# A nanobody against a sigma-70 family sigma factor

The target was a bacterial sigma-70 family RNA polymerase sigma factor, possibly a single domain of it.

Target sequence: MAFYASEHASQVRRAYLLVRSNELANDIVHDAMVGVWRRWPLENPAGYLSRSVLNGCRDAGRRRVSRADLLGRLRTDPVDSQPSEHLDDVLMALPFNQRAAVVLRFYCGWSTKEIAAAMDCPANSVGPWITRGLERMRRELS

Starting nanobody, numbered sequentially along the chain: QVQLVESGGGLVQPGRSLRLSCAASGYPLSRFQIAWYRQAPGKQRELVASIAGDGRTNYADSVKGRFTISRDNGKNTVYLQMNSLKPEDTAVYYCNVPLLDYWGQGTQVTVSS

Backbone model:
């Protein structure tokens, strides 16, 4: 219970920043928590959880193109064209690894080492993802 | 477009306190990492403190224990409380959104007898 209470809100917020759907973010975190629970005790349950959540977000992103084609015409809402929604759209247009690295770095404040551990990648992969992601974002927002 | 306005700088004696404010318009600061930088004349700009969207903070070693960064989401404002000020804290202080490379105009802090 204490682990759940301490991690749940931050993981859902992080997942939401990556998939931009409350329902999907909650589902992703729920499934990741079940995985932690089934393997309890773990030496690093927070690290396992973060990796599982990111993997869930990545998998959801792959299915997004297909679903966006089906729902995009019906769910595009010009009434909600706020500056914050334009930034959200630009983030969602990034390839997943770039989007995740940018979100973890600039919304969550994570170090390169923390990002690399959570994304299960070499530390020297993180810098290029951030650079490419920022370049695209700044171009799209100008 | 995010616009950042710093305020709260001034001339103070060593040992005194100031609180800097960074107010934003155009997007809620609550989602971004926000940073305070400072630049003394003839020196390179340096990070002072940062606060992430989830409240995680980081501080330069030179200010740990003396400065505190905080956020008031209701006012869309980030603060830098600067206690026990020293002459070496004299600089222009800038608020920055690292994600978007947006900078405020800066506010001067001068610590002098």
């Amino acid at each position: 219970m204490a682990f759940y209470a301490s991690e749940h809100a931050s993981q859902v917020r992080r997942a939401y920043l990556l998939v931009r759907s409350n329902e999907l973010a909650n589902d992703i975190v729920h499934d990741a928590m079940v995985g932690v629970w089934r393997r309890w005790p773990l030496e690093n349950p927070a690290g396992y959880l973060s990796r599982s959540v990111l993997n869930g977000c990545r998998d959801a992103g792959r299915r997004r193109v297909s679903r966006a084609d089906l729902l995009g015409r019906l769910r595009t809402d010009p009434v909600d064209s706020q500056p914050s929604e334009h930034l959200d759209d630009v983030l969602m247009a990034l390839p997943f690894n770039q989007r995740a690295a940018v979100v973890l770095r600039f919304y969550c404040g994570w170090s390169t080492k923390e990002i690399a551990a959570a994304m299960d990648c070499p530390a020297n992969s993180v810098g290029p993802w951030i650079t490419r992601g920022l370049e695209r974002m700044r171009r799209e927002l100008s | 477009q995010v616009q950042l306005v710093e305020s709260g700088g001034g001339l103070v004696q060593p040992g005194r306190s100031l609180r800097l404010s960074c107010a934003a318009s155009g997007y809620p600061l609550s989602r971004f990492q926000i940073a305070w930088y400072r630049q003394a004349p003839g020196k390179q700009r340096e990070l002072v403190a940062s606060i992430a969207g989830d409240g995680r903070t980081n501080y330069a070693d030179s200010v740990k224990g003396r400065f505190t960064i905080s956020r008031d989401n209701g006012k869309n404002t980030v603060y830098l409380q600067m206690n026990s000020l020293k002459p070496e804290d004299t600089a222009v202080y800038y608020c920055n959104v690292p994600l978007l490379d947006y900078w405020g105009q800066g506010t001067q802090v001068t610590v002098s007898s």

All structures and outcomes here were computed from models of the binding interface, not measured.

## 1. Q33->M

Relative to the starting design, Q33->M in the binder's CDR1 was predicted to bind better. Glutamine and methionine both lay against target F106 and made a backbone hydrogen bond with it. The unchanged contacts did not explain the gain, though a nonpolar thioether may have suited the aromatic ring better than an amide. This candidate became the working design.

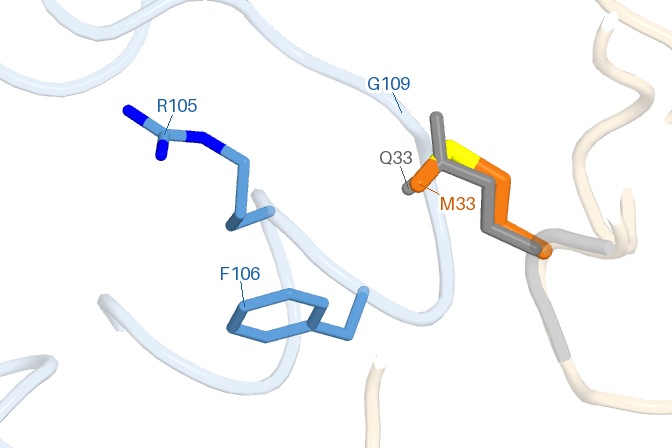
Q33->M near target R105, F106 and G109, with the old side chain gray, the new one orange and target residues blue. In every panel, a dashed line is a polar contact in that particular model; a bond that most other predictions lack is treated as absent in the text.

## 2. R56->M

With R56->M in CDR2, predicted binding was far poorer. The arginine had formed a salt bridge with target E114, which neutral methionine could not replace. The candidate could not be placed reliably on the target, suggesting that the charge pair helped to anchor it. R56 was retained.

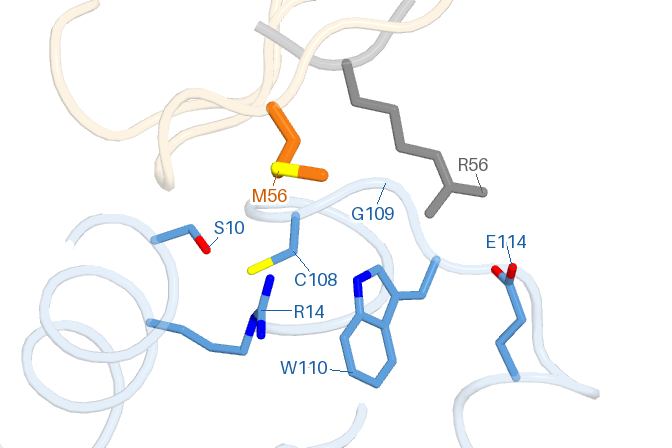
R56->M near target G109, W110 and E114.

## 3. Y27->F and D54->M

For the candidate combining Y27->F in CDR1 with D54->M in CDR2, binding was expected to be stronger than the working design's. Binder Y27 had rested on target P83, S84 and L87, whereas phenylalanine found no lasting contact. Binder D54 had only grazed the target, but methionine settled against R13, L17 and Y107 and made a backbone hydrogen bond with Y107.

Elsewhere, CDR2 gained contacts with target F106 and G109, while CDR1 lost its contact with Y107 and its backbone bond to F106. Closer seating of CDR2 was a plausible cause, although the mutations were not separated. Both were carried forward.

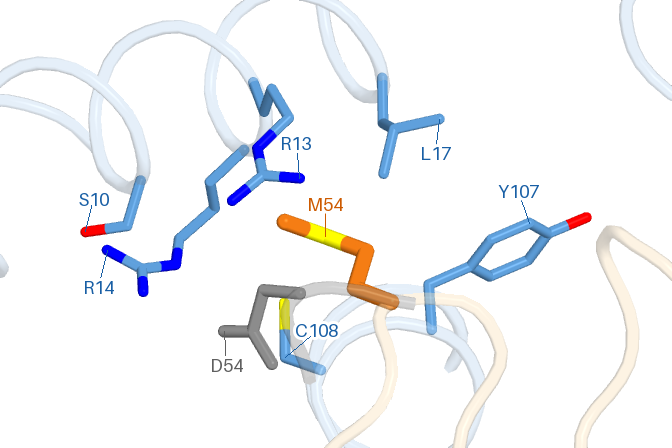
D54->M near target R13, L17 and Y107.

## 4. R31->F

Applied to the working design, R31->F in CDR1 was predicted to disfavor binding. Despite lying near the like charge of target R20, the arginine had made a salt bridge with D88 and a hydrogen bond to the S84 backbone. Phenylalanine offered only nonpolar contact with target L87, which the binder's own F32 ceased to touch. The exchange apparently gave up more than it returned, and R31 stayed.

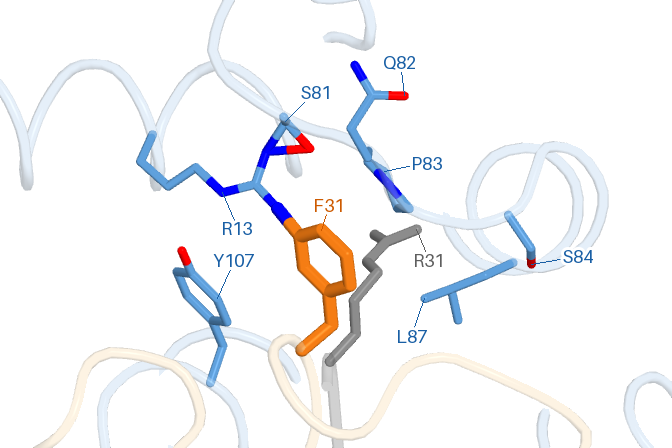
R31->F near target S84 and L87.

## 5. P98->S and L100->V

The candidate with P98->S and L100->V, both in CDR3, was predicted to bind the target worse. Serine kept proline's contact with target F106 and its backbone hydrogen bond to R138. The shorter valine merely brushed target L141, where leucine had rested, and binder N58 lost its bond to the target G109 backbone. Reduced reach or a looser loop could have been responsible. Neither mutation was kept.

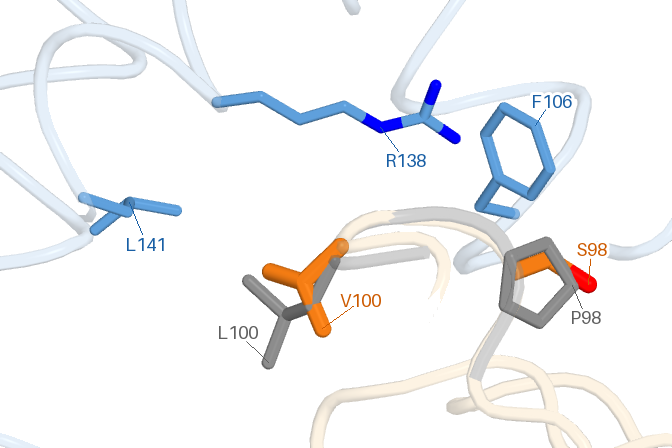
P98->S and L100->V near target F106, R138 and L141.

## 6. M33->E

The binder was changed by M33->E, and the predicted result was a severe impairment. Glutamate remained against target F106, as methionine had been, and even added a salt bridge with R105. One reading was that the ion pair did not repay the cost of stripping water from a carboxylate beside an aromatic ring. M33 was retained.

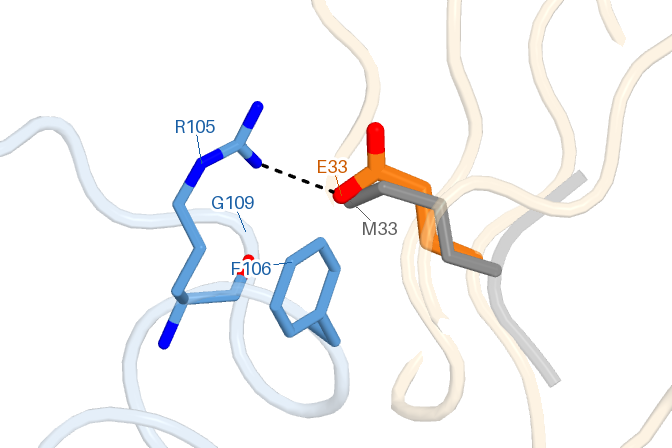
M33->E near target R105 and F106.

## 7. R56->Y

Relative to the working design, R56->Y was expected to bind far worse. The arginine had lain along target G109 while pairing with E114, and with tyrosine no dependable binding arrangement emerged. Since both a flexible chain and an aromatic ring had fared badly here, the positive charge seemed to be what mattered. R56 stayed.

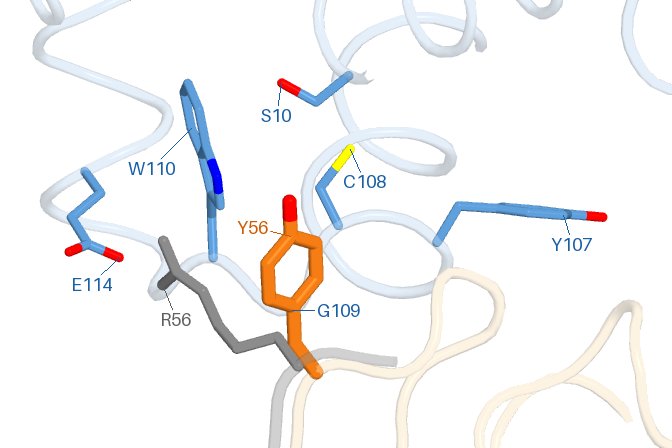
R56->Y near target G109, W110 and E114.

## 8. M54->Y

With M54->Y, modelled binding was poorer. Tyrosine still reached target R13 and L17 but lost methionine's contact and backbone hydrogen bond with Y107. Binder G53 also lost its bond to target F106, and binder R56 left G109. The rigid ring may have displaced CDR2 where a flexible chain had fitted. The mutation was discarded.

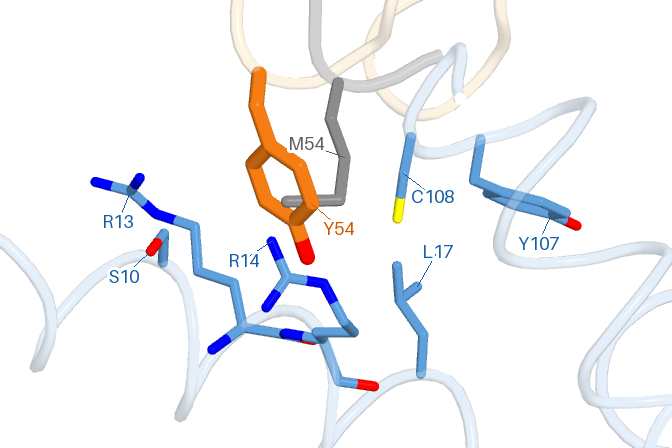
M54->Y near target R13, L17 and Y107.

## 9. G53->P

For G53->P in CDR2, binding was expected to be stronger than the working design's. Glycine had made backbone hydrogen bonds with target F106 and Y107. Proline, which has no backbone NH, gave these up and laid its ring against Y107. Binder M54 gained contact with target C108, R56 with W110 and L99 with Y107, though L99 left L134. Proline may have stiffened the loop in a shape that suited this surface. The candidate became the working design.

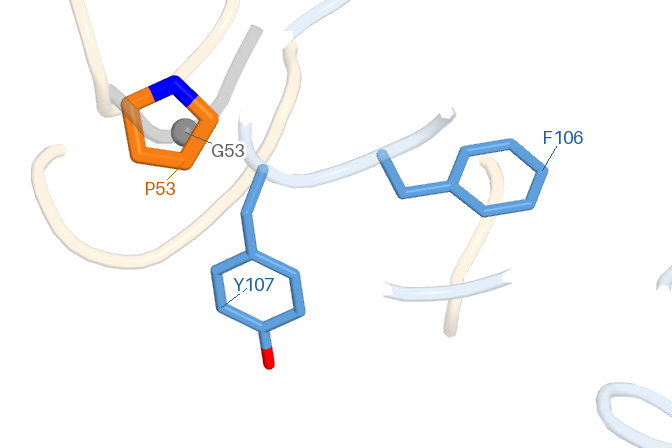
G53->P near target F106 and Y107.

## 10. M33->Q and M54->D

Applied together, M33->Q and M54->D were predicted to disfavor binding strongly. Binder M33 had covered target F106, while M54 had spanned S10, R13, Y107 and C108. With the original polar residues restored, the model gave no trustworthy placement. The starting design had docked with these same residues, so the loop containing P53 may have depended more on the methionines, though their shares could not be separated. Both methionines stayed.

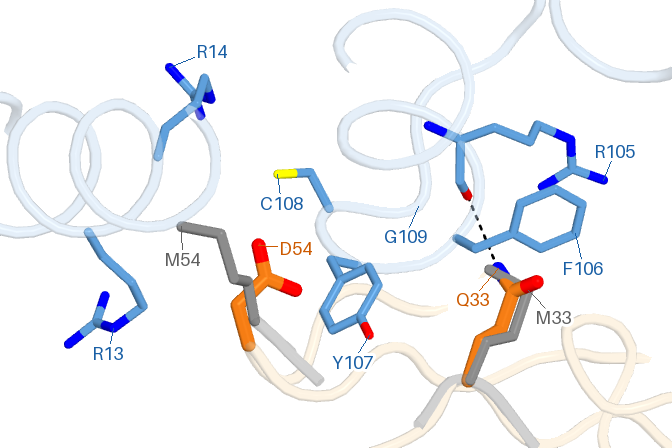
M54->D and M33->Q near target R13, F106, Y107 and C108.

## 11. M33->W

The M33->W candidate was predicted to bind the target far worse. Tryptophan kept the contact with target F106 and extended to R105, so lost contacts did not explain the decline. The bulky indole may have fitted the space poorly. Taken with the glutamine and glutamate results, this pointed to a preference for a slender, nonpolar side chain. M33 was kept.

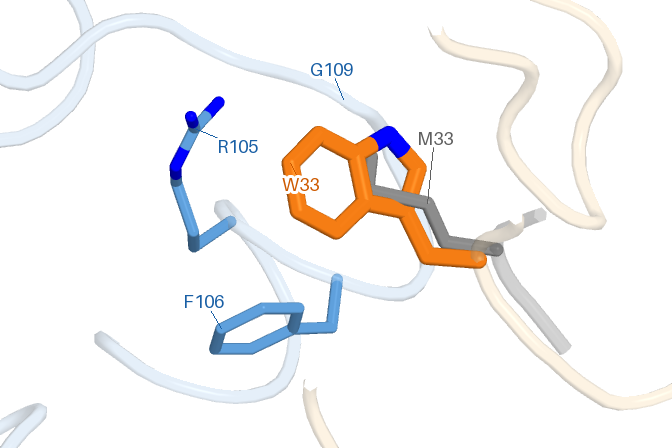
M33->W near target R105 and F106.

## 12. M54->G

The binder was changed by M54->G, and a large impairment was predicted. Methionine's broad contact and backbone hydrogen bond dwindled to a faint touch on target Y107. Binder A52 also left target C108, and binder R31 lost its bonds to S84 and D88. Removing the side chain probably both emptied the site and loosened the loop. The mutation was dropped.

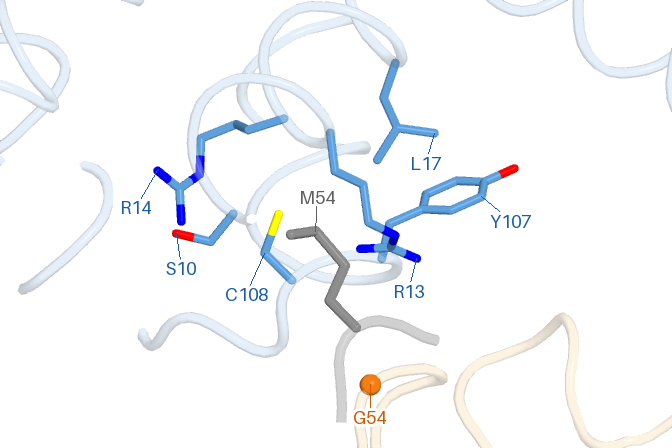
M54->G near target S10, R13, Y107 and C108.

## 13. P53->M

Relative to the working design, P53->M was predicted to bind worse. Methionine touched target Y107 as proline had, reached L17 and restored the backbone hydrogen bonds with F106 and Y107, while binder R56 lost contact with W110. Glycine had made the same bonds and also trailed proline, suggesting that loop shape counted for more than these bonds. P53 remained.

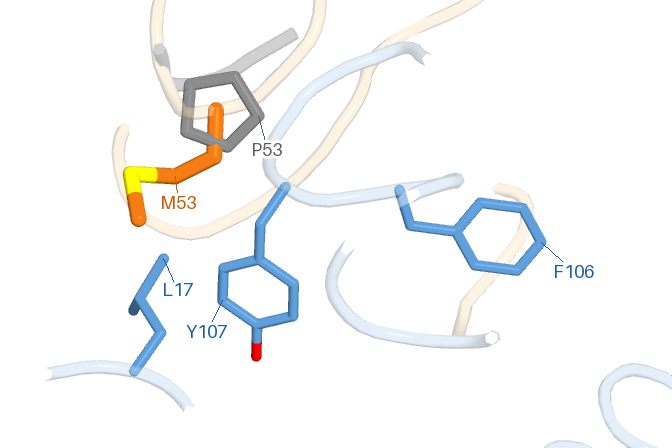
P53->M near target L17, F106 and Y107.

## 14. G26->F and L100->Y

With G26->F in CDR1 and L100->Y in CDR3, computed binding was comparable to the working design's. Binder G26 had skimmed target Q82, and phenylalanine found no stable partner. Tyrosine leaned on target L141, which leucine only grazed in this working design, but binder R31 lost its bonds to S84 and D88. The gain and the loss may have offset each other. Neither mutation was carried forward.

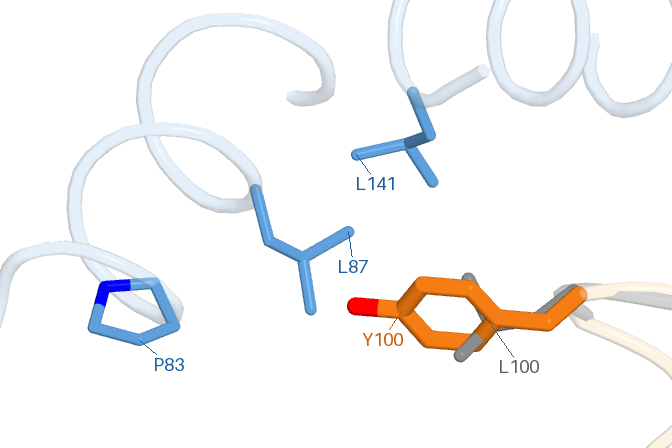
L100->Y near target L141.

## 15. R31->L and P53->S

For the candidate with R31->L and P53->S, binding was expected to be weaker than the working design's. Leucine still touched target S84 but lacked arginine's hydrogen bond to it and the salt bridge with D88. Serine stayed against target Y107 and added a backbone bond with F106, while binder L99 shifted from L87 and Y107 toward L134. Either the missing charge or the missing proline could have contributed, in line with the single mutations at these positions. Both changes were discarded.

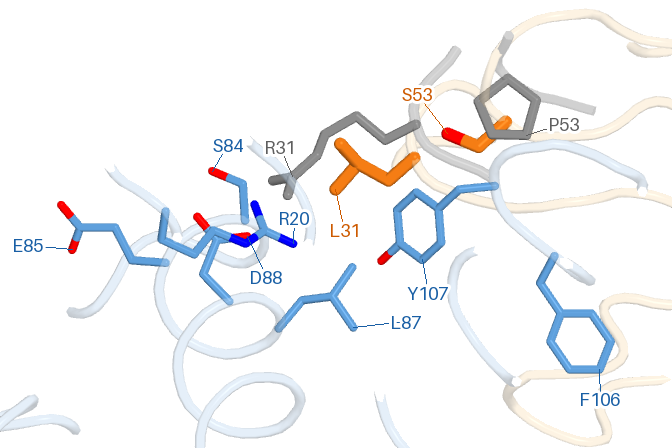
R31->L and P53->S near target S84, D88, F106 and Y107.

## 16. M54->A

Applied to the working design, M54->A was predicted to disfavor binding. Alanine preserved the contact and backbone hydrogen bond with target Y107 but could not reach S10, R13 or C108. The decline was smaller than with glycine, suggesting that a methyl group helped to seat the backbone and that methionine's length added more. M54 was retained.

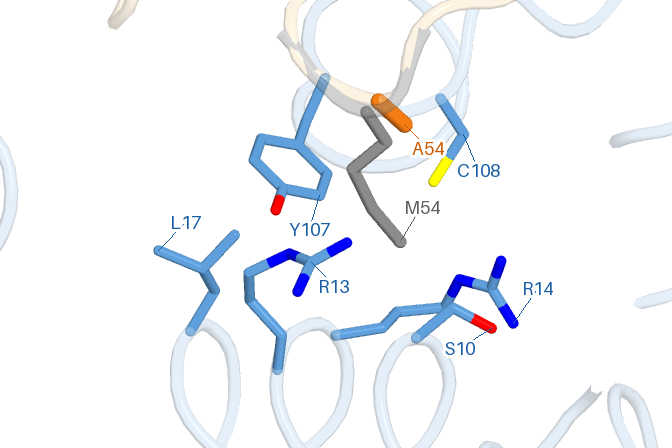
M54->A near target S10, R13, Y107 and C108.

## 17. A52->L

The candidate with A52->L in CDR2 was expected to bind the target far worse. Alanine had sat against target C108, and leucine spread over Y107, C108 and G109. Although binder R56 gained a hydrogen bond to the C108 backbone, it left G109, and binder M54 lost both S10 and its backbone bond with Y107. The larger side chain appeared to wedge the loop out of position. A52 stayed.

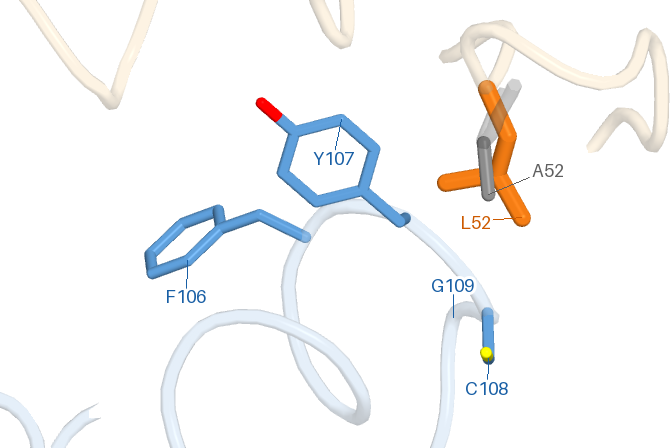
A52->L near target Y107, C108 and G109.

## 18. F32->V

The binder was changed by F32->V in CDR1, with no net effect predicted. Phenylalanine had rested on target S84 and L87, whereas valine only just reached L87. That aromatic contact therefore seemed to contribute little. The working design kept F32.

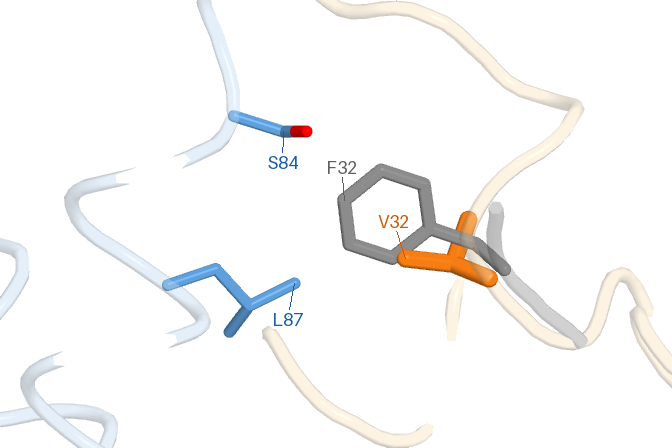
F32->V near target S84 and L87.

## The final design

The best design overall was candidate 9, which carried Y27->F, Q33->M, G53->P and D54->M. It was predicted to bind far better than the starting nanobody, and its interface was modelled with confidence.

Final sequence: QVQLVESGGGLVQPGRSLRLSCAASGFPLSRFMIAWYRQAPGKQRELVASIAPMGRTNYADSVKGRFTISRDNGKNTVYLQMNSLKPEDTAVYYCNVPLLDYWGQGTQVTVSS

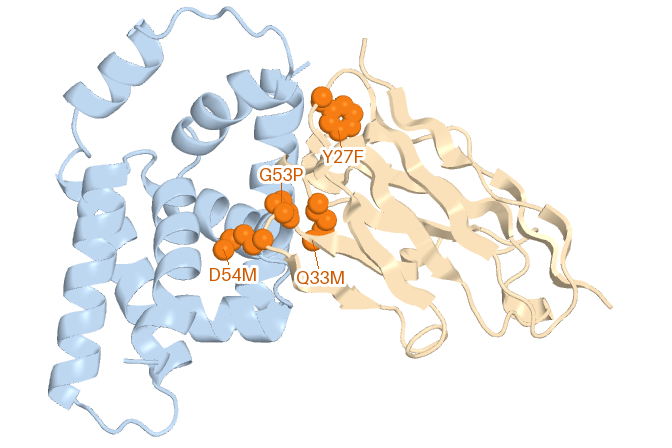
The whole final complex, with the target pale blue, the binder pale orange and side chains that differ from the start shown as orange spheres.

## What the target wanted from a binder

The predictions favored a close fit around target F106 to W110, supplied largely by CDR2. Binder position 52 did better with small alanine against C108, and position 53 did best with proline against Y107. Position 54 favored a long, flexible methionine reaching S10, R13 and C108 while keeping its backbone bond with Y107. In CDR1, position 33 likewise favored methionine, against target F106.

Positive charges flanked this core. Binder R56, paired with target E114, tolerated neither replacement, and R31, paired with D88, was preferred to nonpolar residues, though less decisively. In CDR3, binder P98 and L99 lay against target F106 and made backbone hydrogen bonds to R138, but neither was tested alone. Position 32 accepted a smaller side chain, and the separate value of F27 remained unknown.

The predictions argued against removing the charge at binder position 56, adding bulk at 52, placing glutamate or tryptophan at 33, and shortening 54 or making it tyrosine. Extra contacts were a poor guide by themselves, since several candidates gained them and were still predicted to bind less well.